Substitutions in a nanobody against a Laceyella CxxH/CxxC protein

The target is a CxxH/CxxC protein of the BA_5709 family, from Laceyella.

Target sequence: MASAEKKKWYACDEHVDIALDEIVDMYEHAPLMELMDDEPNDQATCFWCGQTPRYVLQIANQEETAEEDA

Starting nanobody, numbered sequentially along the chain: QVQLVESGGGLVQAGGSLRLSCAASGFTDSILVAWWYRQAPGKEREWVAAIFRPRGPTWYADSVKGRFTISRDNAKNTVYLQMNSLKPEDTAVYYCNVFALSSRSGSGQYWGQGTQVTVSA

A model of the two together, with the target as the first chain:
């Protein structure tokens, strides 16, 4: 059940590039990204501005890097 | 209209090499991130490689690390996957996925239709 330990970013169209930059700058793992249209998570907000997000981003580390400390 | 077309797939024997291409058309700006995914019959699609910006970092799934190389040709708006030391378990349809910034086409995430790679023992 470590999926809750995996960090996710939610970003709107205006701030998805900021989310990508943050992942690349702060982590040594690939950013993965999916479009959220009609996603069940109706409480998610853009990590930068709080508006309705369009994308969910994750780090490609679910199989090996369970020791994420930050 | 933005379109991605993968090419370079085919039949190859184990130990061989292929280079996949993902040519973007309809883009007037640059690809910010490119990914390669693959899906074998009866399996879920899995991430293979990613490249951030034209000369930025690259990443690989553990199963392909050291054998595959993702790269880009910025002048051609094309993403490549060089696949060496191919194994039968690399058999799959390979998909190109990009996120692009464009003032004309709008920003967006785009998928290609896929190209078949078959590695015979």
């Amino acid at each position: 059940m470590a999926s809750a330990e995996k960090k996710k970013w939610y970003a709107c169209d205006e701030h998805v590039d900021i989310a990508l930059d943050e992942i690349v700058d702060m982590y040594e793992h690939a950013p993965l990204m999916e479009l959220m249209d009609d996603e069940p998570n109706d409480q998610a907000t853009c990590f930068w501005c709080g508006q309705t997000p369009r994308y969910v981003l994750q780090i490609a580390n679910q199989e090996e890097t369970a020791e994420e400390d930050a | 209209q933005v379109q991605l077309v993968e090419s370079g797939g085919g039949l190859v024997q184990a130990g061989g090499s292929l280079r996949l291409s993902c040519a973007a058309s309809g883009f007037t700006d640059s690809i910010l991130v490119a990914w390669w995914y693959r899906q074998a019959p009866g399996k879920e699609r899995e991430w293979v490689a990613a490249i951030f910006r034209p000369r930025g970092p690259t990443w690989y799934a553990d199963s392909v690390k050291g054998r595959f190389t993702i790269s880009r040709d910025n002048a051609k708006n094309t993403v490549y996957l060089q696949m060496n030391s191919l194994k039968p378990e690399d058999t799959a349809v390979y998909y190109c996925n990009v996120f692009a910034l464009s003032s004309r086409s709008g920003s967006g995430q785009y998928w290609g239709q896929g190209t078949q790679v078959t590695v015979s023992a």

Nothing here is measured in a laboratory; every structure and outcome is a computed prediction.

1. Should the binder carry Phe52 to Leu, Arg53 to Leu and Arg104 to Ser, its predicted affinity falls sharply. In the starting design, CDR2 rests Phe52 against Asp21 and Val24 of a target helix and pairs Arg53 with that same aspartate, while Arg104 in CDR3 has no lasting contact. The mutant cannot be placed reliably, so harm from losing the ring and salt bridge is only an inference. The starting design remains the running best.

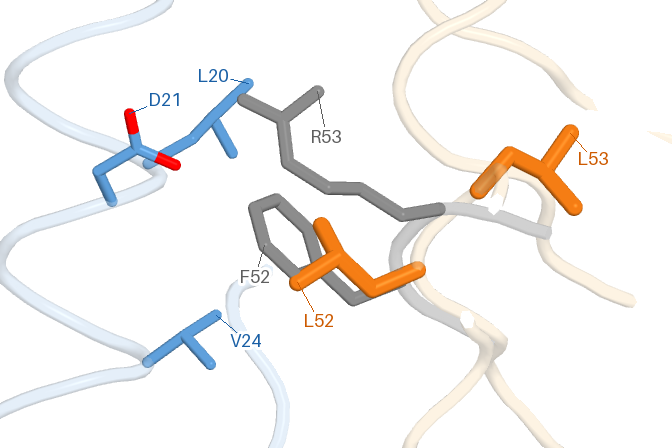
Phe52 to Leu and Arg53 to Leu overlaid on the earlier pose, with old side chains gray, new ones orange, and target Leu20, Asp21 and Val24 blue. The close-ups each come from a single predicted structure, whose polar contacts are dashed; only those that persist from model to model count as bonds in the text.

2. The binder bearing Phe52 to Arg, Gly56 to Asp and Ser107 to Ala is predicted to engage the target far less tightly than the running best does. Gly56 in CDR2 has no steady partner, and Ser107 in CDR3 only grazes target Tyr55. No dependable complex emerges, but a flexible, charged arginine may be a poor replacement for the ring covering target Val24.

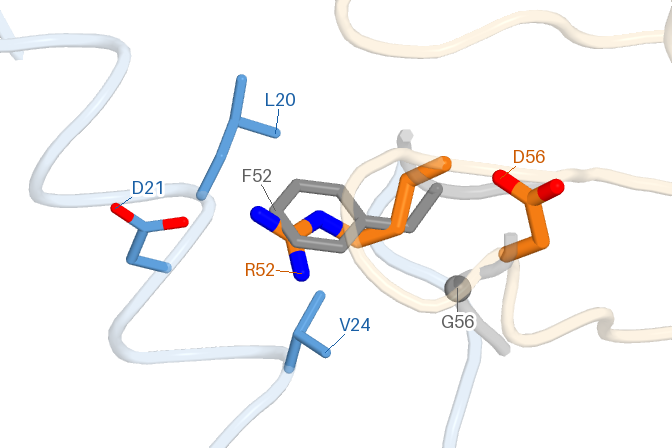
Phe52 to Arg and Gly56 to Asp on the earlier pose, beside target Leu20, Asp21 and Val24.

3. Consider Pro57 to Ile, Ser107 to Phe and Gly108 to Pro. Relative to the running best, predicted affinity is lowered. In CDR2, Ile57 keeps little of the proline's packing on target Val24; in CDR3, Phe107 finds no partner and Pro108 meets target Met33. Binder Arg53 loses its salt bridge, while binder Arg55 pairs with target Asp21 and Asp25. The new contacts apparently do not repay the losses.

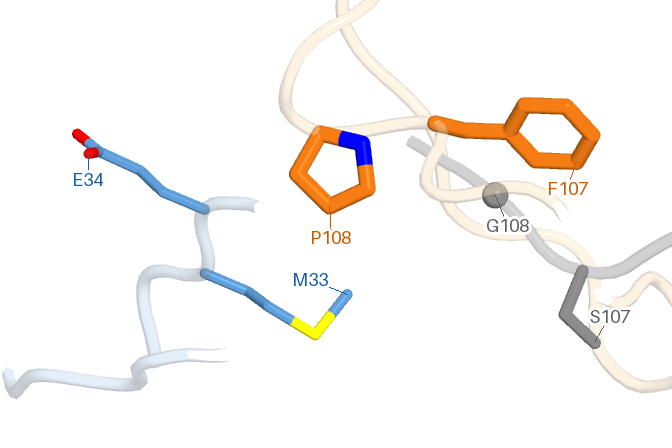
Gly108 to Pro and Ser107 to Phe near target Met33 and Glu34, with the old binder overlaid on the new pose.

4. The bottom line on Leu32 to Tyr, Phe52 to Ile and Ser107 to Val is essentially unchanged predicted binding. In CDR1, Leu32 lies against target Asp17 and Leu20; Tyr32 keeps the latter contact and hydrogen-bonds to target Asp21. Ile52 covers target Val24 and Pro31, Val107 makes no lasting contact, and binder Arg53 gains a salt bridge to target Asp25. Gains and losses seem to balance, and the substitutions are not kept.

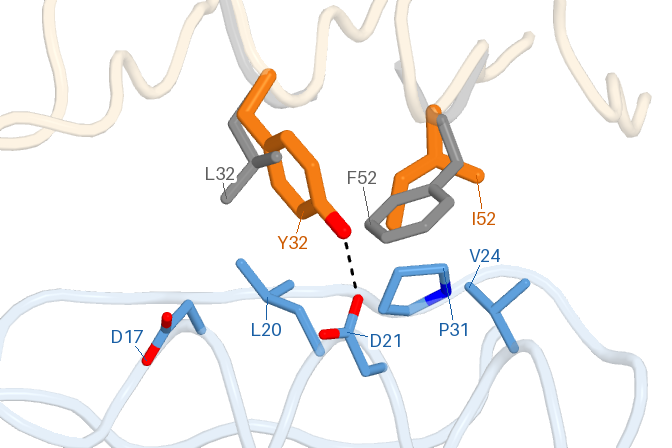
Phe52 to Ile and Leu32 to Tyr, with target Asp17, Leu20, Asp21, Val24 and Pro31.

5. Should the binder carry Phe52 to Trp, Phe99 to Leu and Gly108 to Glu, its affinity is expected to fall. Phe99 in CDR3 spans a hydrophobic patch of target Val16, Leu20, Met33 and Tyr55, whereas the smaller leucine reaches only Val16 and Met33. Trp52 trades target Val24 for Leu20 and hydrogen-bonds to Asp21, while binder Leu32 and Val33 lose their hold on Leu20. Glu108, like the glycine, merely brushes target Tyr55. Poorer nonpolar packing may outweigh the new backbone hydrogen bonds from binder Ser107 to target Asp13 and Tyr55.

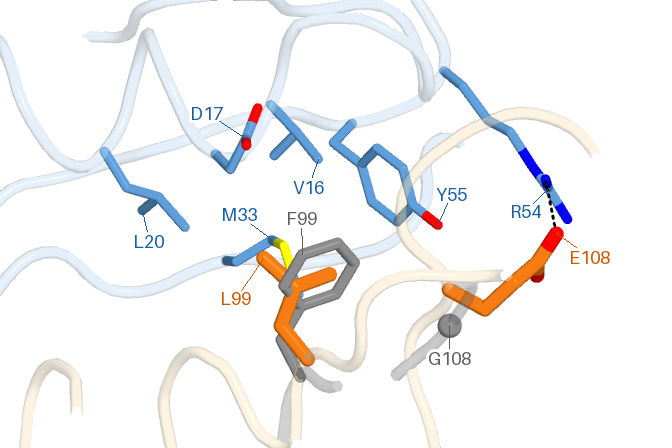
Phe99 to Leu and Gly108 to Glu, with target Val16, Leu20, Met33 and Tyr55.

6. The binder bearing Phe52 to Arg, Pro54 to Gly and Ala100 to Gly is modelled as binding much less tightly than the running best, with no trustworthy pose. Neither Pro54 in CDR2 nor Ala100 in CDR3 steadily touches the target, but glycines there could loosen the loops. That would compound the loss of aromatic packing on target Asp21 and Val24.

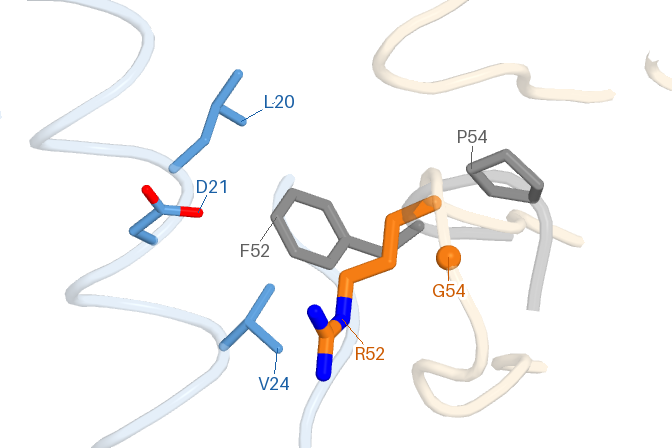
Phe52 to Arg and Pro54 to Gly on the earlier pose, near target Leu20, Asp21 and Val24.

7. Consider Val33 to Pro, Phe99 to Leu and Gly108 to Lys. Computed affinity is greatly lowered, and the binding geometry is uncertain. Val33 in CDR1 and Phe99 in CDR3 both contact target Leu20 in the running best, so this mutant may weaken that grip from two sides. Proline also removes a backbone hydrogen-bond donor, which could distort CDR1.

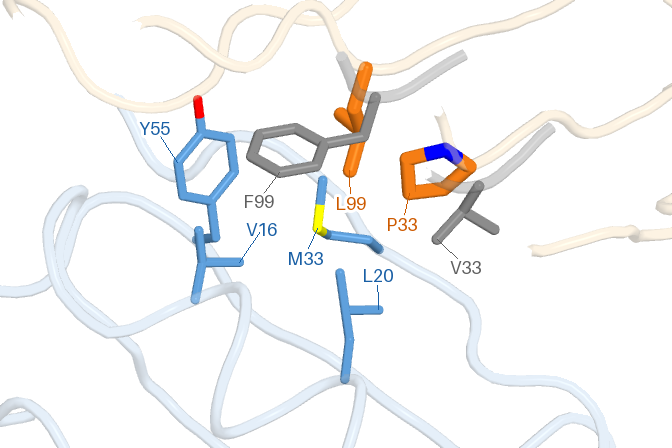
Phe99 to Leu and Val33 to Pro on the earlier pose, against target Val16, Leu20, Met33 and Tyr55.

8. For Arg53 to Pro, Trp59 to Asp and Phe99 to Arg, the prediction is much poorer binding. Trp59 in CDR2 ordinarily lies across target Val24, His29, Ala30 and Pro31. The mutant swaps both this ring and Phe99 for charged groups, which are costly to bury, and removes the arginine paired with target Asp21. Without a credible complex, these likely costs cannot be separated.

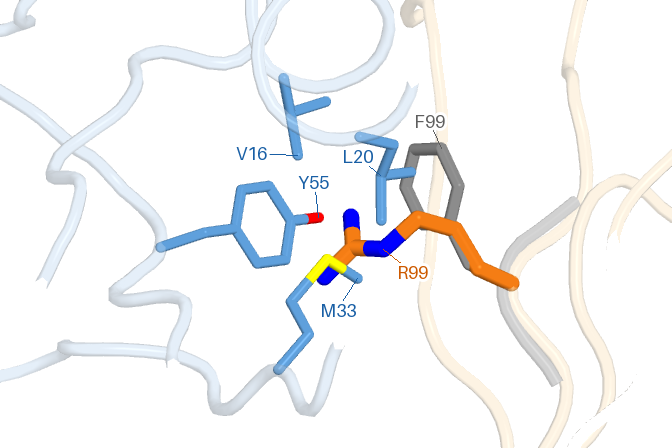
Phe99 to Arg on the earlier pose, among target Val16, Leu20, Met33 and Tyr55.

9. Should the binder carry Val33 to Thr, Ser107 to Glu and Gly108 to Asn, its predicted affinity drops steeply. Threonine resembles valine in shape but would bring a hydroxyl to the nonpolar target Leu20. The original CDR3 residues only skim target Tyr55, and the mutant has no settled placement, so contacts do not explain the size of the drop.

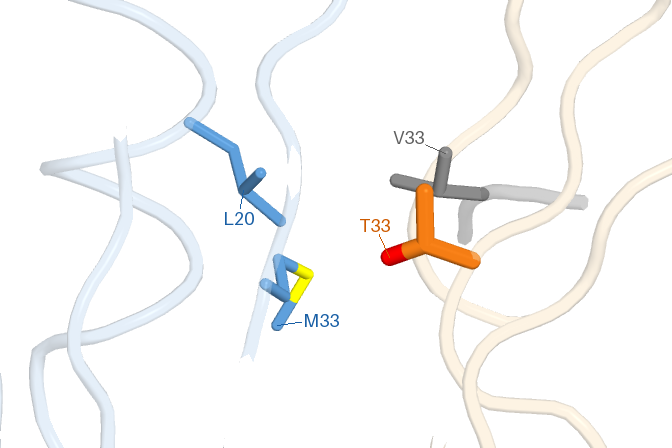
Val33 to Thr, beside target Leu20 and Met33.

10. The binder bearing Leu32 to Thr, Trp35 to Phe and Phe99 to Leu is expected to hold the target far less tightly than the running best does. Trp35 in CDR1 rests on target Met33 and hydrogen-bonds to the backbone of target Pro31, a bond the phenylalanine ring cannot make. The other substitutions shrink side chains around target Leu20. All could contribute, though the mutant's own contacts are unresolved.

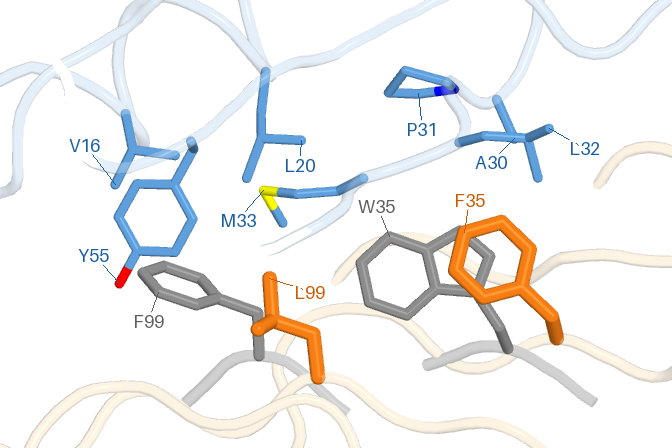
Phe99 to Leu and Trp35 to Phe, with target Val16, Leu20, Pro31, Met33 and Tyr55.

11. Consider Leu32 to Ala, Trp59 to Tyr and Gly108 to Leu. Modelled affinity is far below that of the running best, and no convincing pose is found. Alanine probably falls short of target Asp17 and Leu20, tyrosine offers less surface to the target's His29 to Pro31 stretch, and leucine may restrict CDR3 where glycine leaves it free.

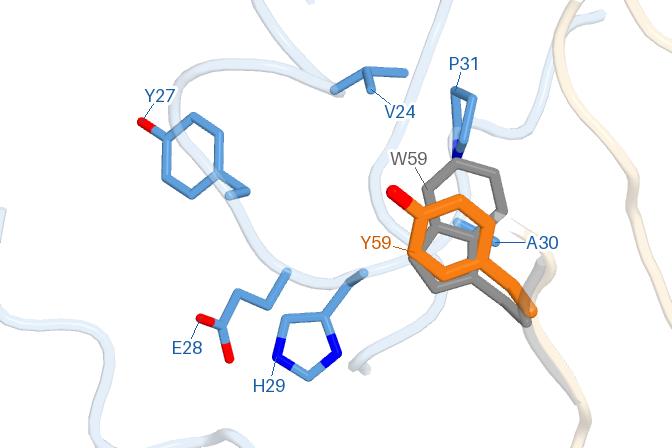
Trp59 to Tyr on the earlier pose, facing target Val24 and Tyr27 through Pro31.

12. The bottom line on Trp59 to Tyr, Phe99 to Val and Gly108 to Gln is much weaker predicted binding. The new contacts cannot be assigned, but valine seems too short to span the target patch from Val16 to Tyr55. Keeping binder position 59 aromatic and position 99 hydrophobic is insufficient in this combination, which suggests that size and shape also matter.

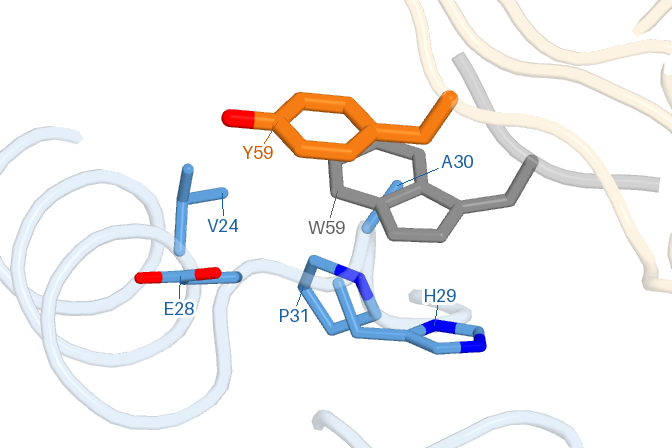
Trp59 to Tyr, with target Val24 and Glu28 through Pro31.

13. Should the binder carry Val33 to Met, Ala50 to Val and Phe52 to Asp, its computed affinity falls a long way. Ala50 in CDR2 lightly touches target Ala30 in the running best, and the mutant gives no reliable picture of the valine. Plausibly, Asp52 is repelled by target Asp21, or the longer methionine crowds target Leu20.

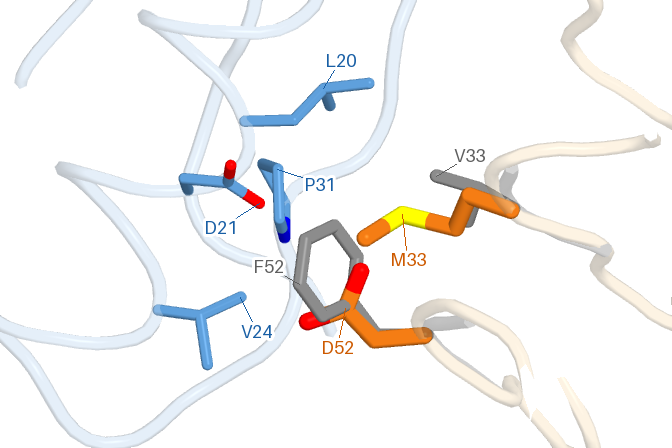
Phe52 to Asp and Val33 to Met, with target Leu20, Asp21, Val24 and Pro31.

14. The binder bearing Pro57 to Ser, Ser107 to Gly and Gly108 to Val is predicted to engage the target much more loosely than the running best does. It gives up a rigid ring against target Val24 and shifts the flexible glycine beside target Tyr55. Loop shape may suffer, but with the pose undetermined, these modest contacts leave the large effect unexplained.

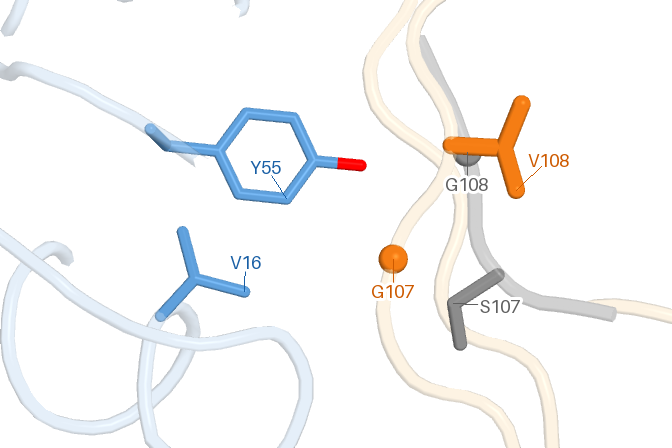
Ser107 to Gly and Gly108 to Val on the earlier pose, near target Val16 and Tyr55.

15. Consider Arg53 to Asn, Trp59 to Asp and Phe99 to Ile. Predicted affinity is severely lowered, with no well-defined complex. Asparagine cannot form the salt bridge to target Asp21, aspartate brings negative charge toward an already acidic surface, and isoleucine lacks the breadth of phenylalanine. As in mutant 8, removing both aromatic rings is a likely cause.

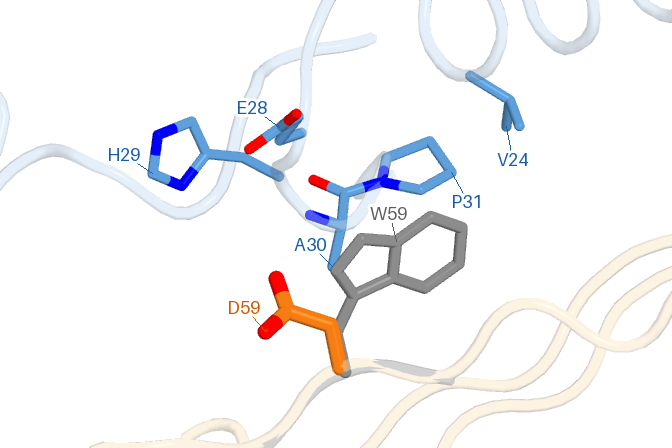
Trp59 to Asp on the earlier pose, opposite target Val24 and Glu28 through Pro31.

16. For Phe52 to Tyr, Arg53 to Leu and Leu101 to Arg, predicted binding is about the same. Tyr52 retains target Val24. Leu53 loses the salt bridge to target Asp21, but binder Arg55 takes it over, suggesting that Arg53 is replaceable. In CDR3, Arg101 pairs with target Asp17 where leucine has no steady contact, while binder Leu32 leaves target Asp17 and Leu20. The exchanges appear to cancel, and the starting design stays the running best.

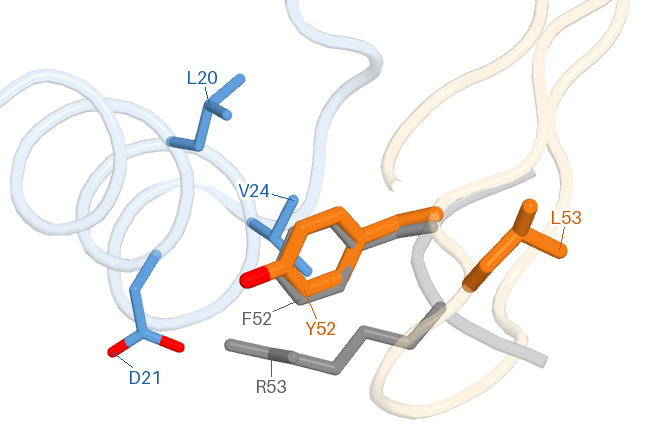
Phe52 to Tyr and Arg53 to Leu, with target Leu20, Asp21 and Val24.

17. Should the binder carry Leu32 to Val, Phe52 to Tyr and Gln109 to Leu, its predicted affinity rises. Gln109 in CDR3 touches target Met33 and hydrogen-bonds to its backbone; leucine gives up that bond but lies along the target strand at Met33, Glu34 and Leu35. Tyr52 keeps a ring on target Val24 and adds a hydrogen bond to Asp21, while Val32 scarcely reaches target Leu20. Binder Ser107 gains hydrogen bonds to target Asp13, Arg54 and Tyr55. Broader strand packing and the new polar bonds plausibly share the credit. All three substitutions pass into the new running best.

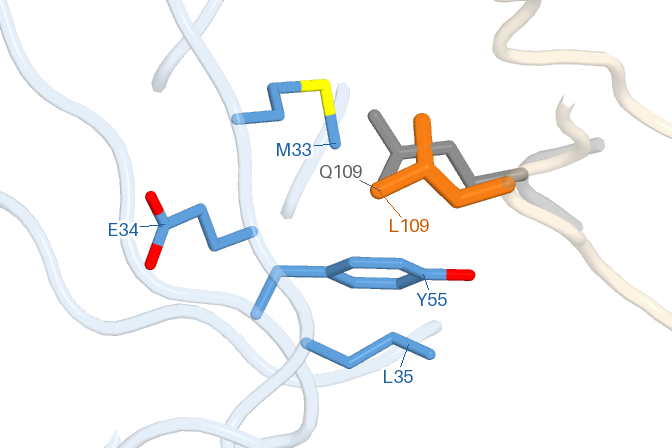
Gln109 to Leu, with target Met33, Glu34, Leu35 and Tyr55.

18. The binder bearing Tyr52 to Asn, Ser107 to Asp and Gly108 to Pro is modelled as engaging the target far less tightly than this running best does. Asn52 still meets target Val24 but loses the bond to Asp21. Asp107 exchanges the serine's hydrogen bonds for a salt bridge to target Arg54, and Pro108 replaces a backbone hydrogen bond to target Tyr55 with packing. Binder Leu101 also settles against target Asp17. The lost ring and hydrogen bonds seem worth more than these gains, and the substitutions are dropped.

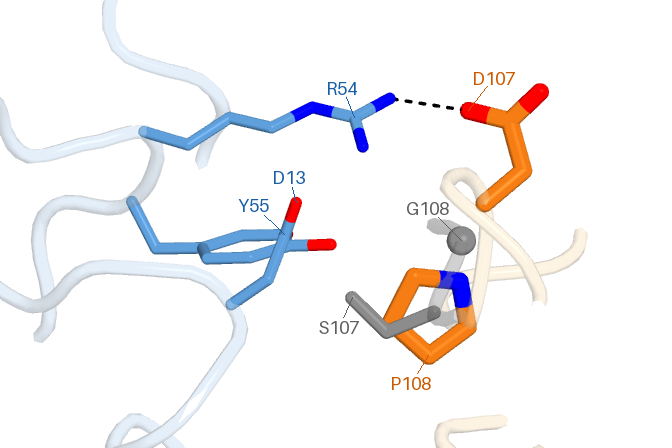
Ser107 to Asp and Gly108 to Pro, with target Asp13, Arg54 and Tyr55.

19. Consider Ala50 to Val, Pro57 to Val and Leu101 to Arg. Relative to the running best, predicted affinity is raised. The larger Val50 packs against target Ala30, which binder framework residue Trp47 releases. Val57 draws back from target Val24, while binder Arg55 packs there and bridges target Asp21 and Asp25. Arg101 turns an idle position into a salt bridge with target Asp17 and a hydrogen bond to the Asp13 backbone. Charge pairing along the acidic helix probably helps, although similar pairs accompany no gain in mutants 3 and 16. All three substitutions are kept.

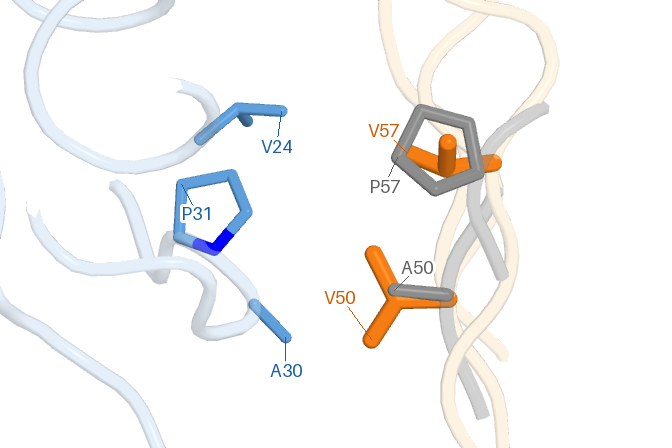
Ala50 to Val and Pro57 to Val, with target Val24, Ala30 and Pro31.

Mutant 19 is the best design overall, combining Leu32 to Val, Ala50 to Val, Phe52 to Tyr, Pro57 to Val, Leu101 to Arg and Gln109 to Leu. It is predicted to bind far better than the starting design, with moderate confidence in the modelled interface.

Final sequence: QVQLVESGGGLVQAGGSLRLSCAASGFTDSIVVAWWYRQAPGKEREWVAVIYRPRGVTWYADSVKGRFTISRDNAKNTVYLQMNSLKPEDTAVYYCNVFARSSRSGSGLYWGQGTQVTVSA

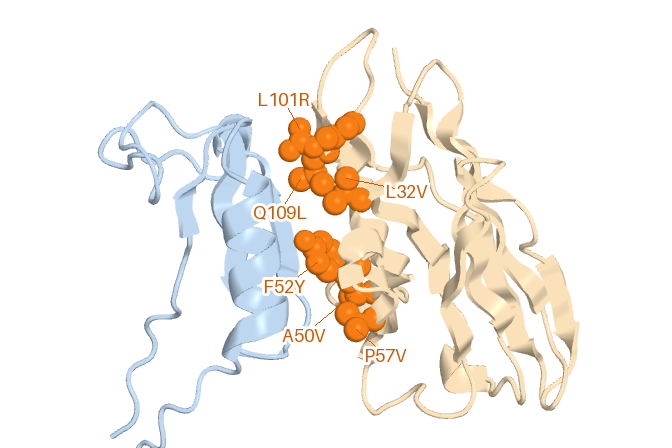
The whole final complex, with the target pale blue, the binder pale orange, and side chains that differ from the start as orange spheres.

Against this target, the predictions favor an aromatic core. Binder Phe99 covers target Val16, Leu20, Met33 and Tyr55; Trp59 covers target Val24 and His29 through Pro31; and Trp35 combines packing with a hydrogen bond to the target's Pro31 backbone. At binder position 52, tyrosine supplies both a ring for target Leu20 and Val24 and a hydroxyl for Asp21. Nonpolar Val33, Trp47, Val50 and Leu109 extend the binder's packing.

Around that core, the predictions favor arginines at binder positions 55 and 101, facing target Asp17, Asp21 and Asp25, and retaining the small Ser107 and Gly108 near target Arg54 and Tyr55. They disfavor charged or small polar residues at binder position 52, and every mutant that replaces binder Val33, Trp35, Trp59, Phe99 or Gly108 fares worse. Because the substitutions always come in groups, these preferences are firmer for the combinations than for any single residue.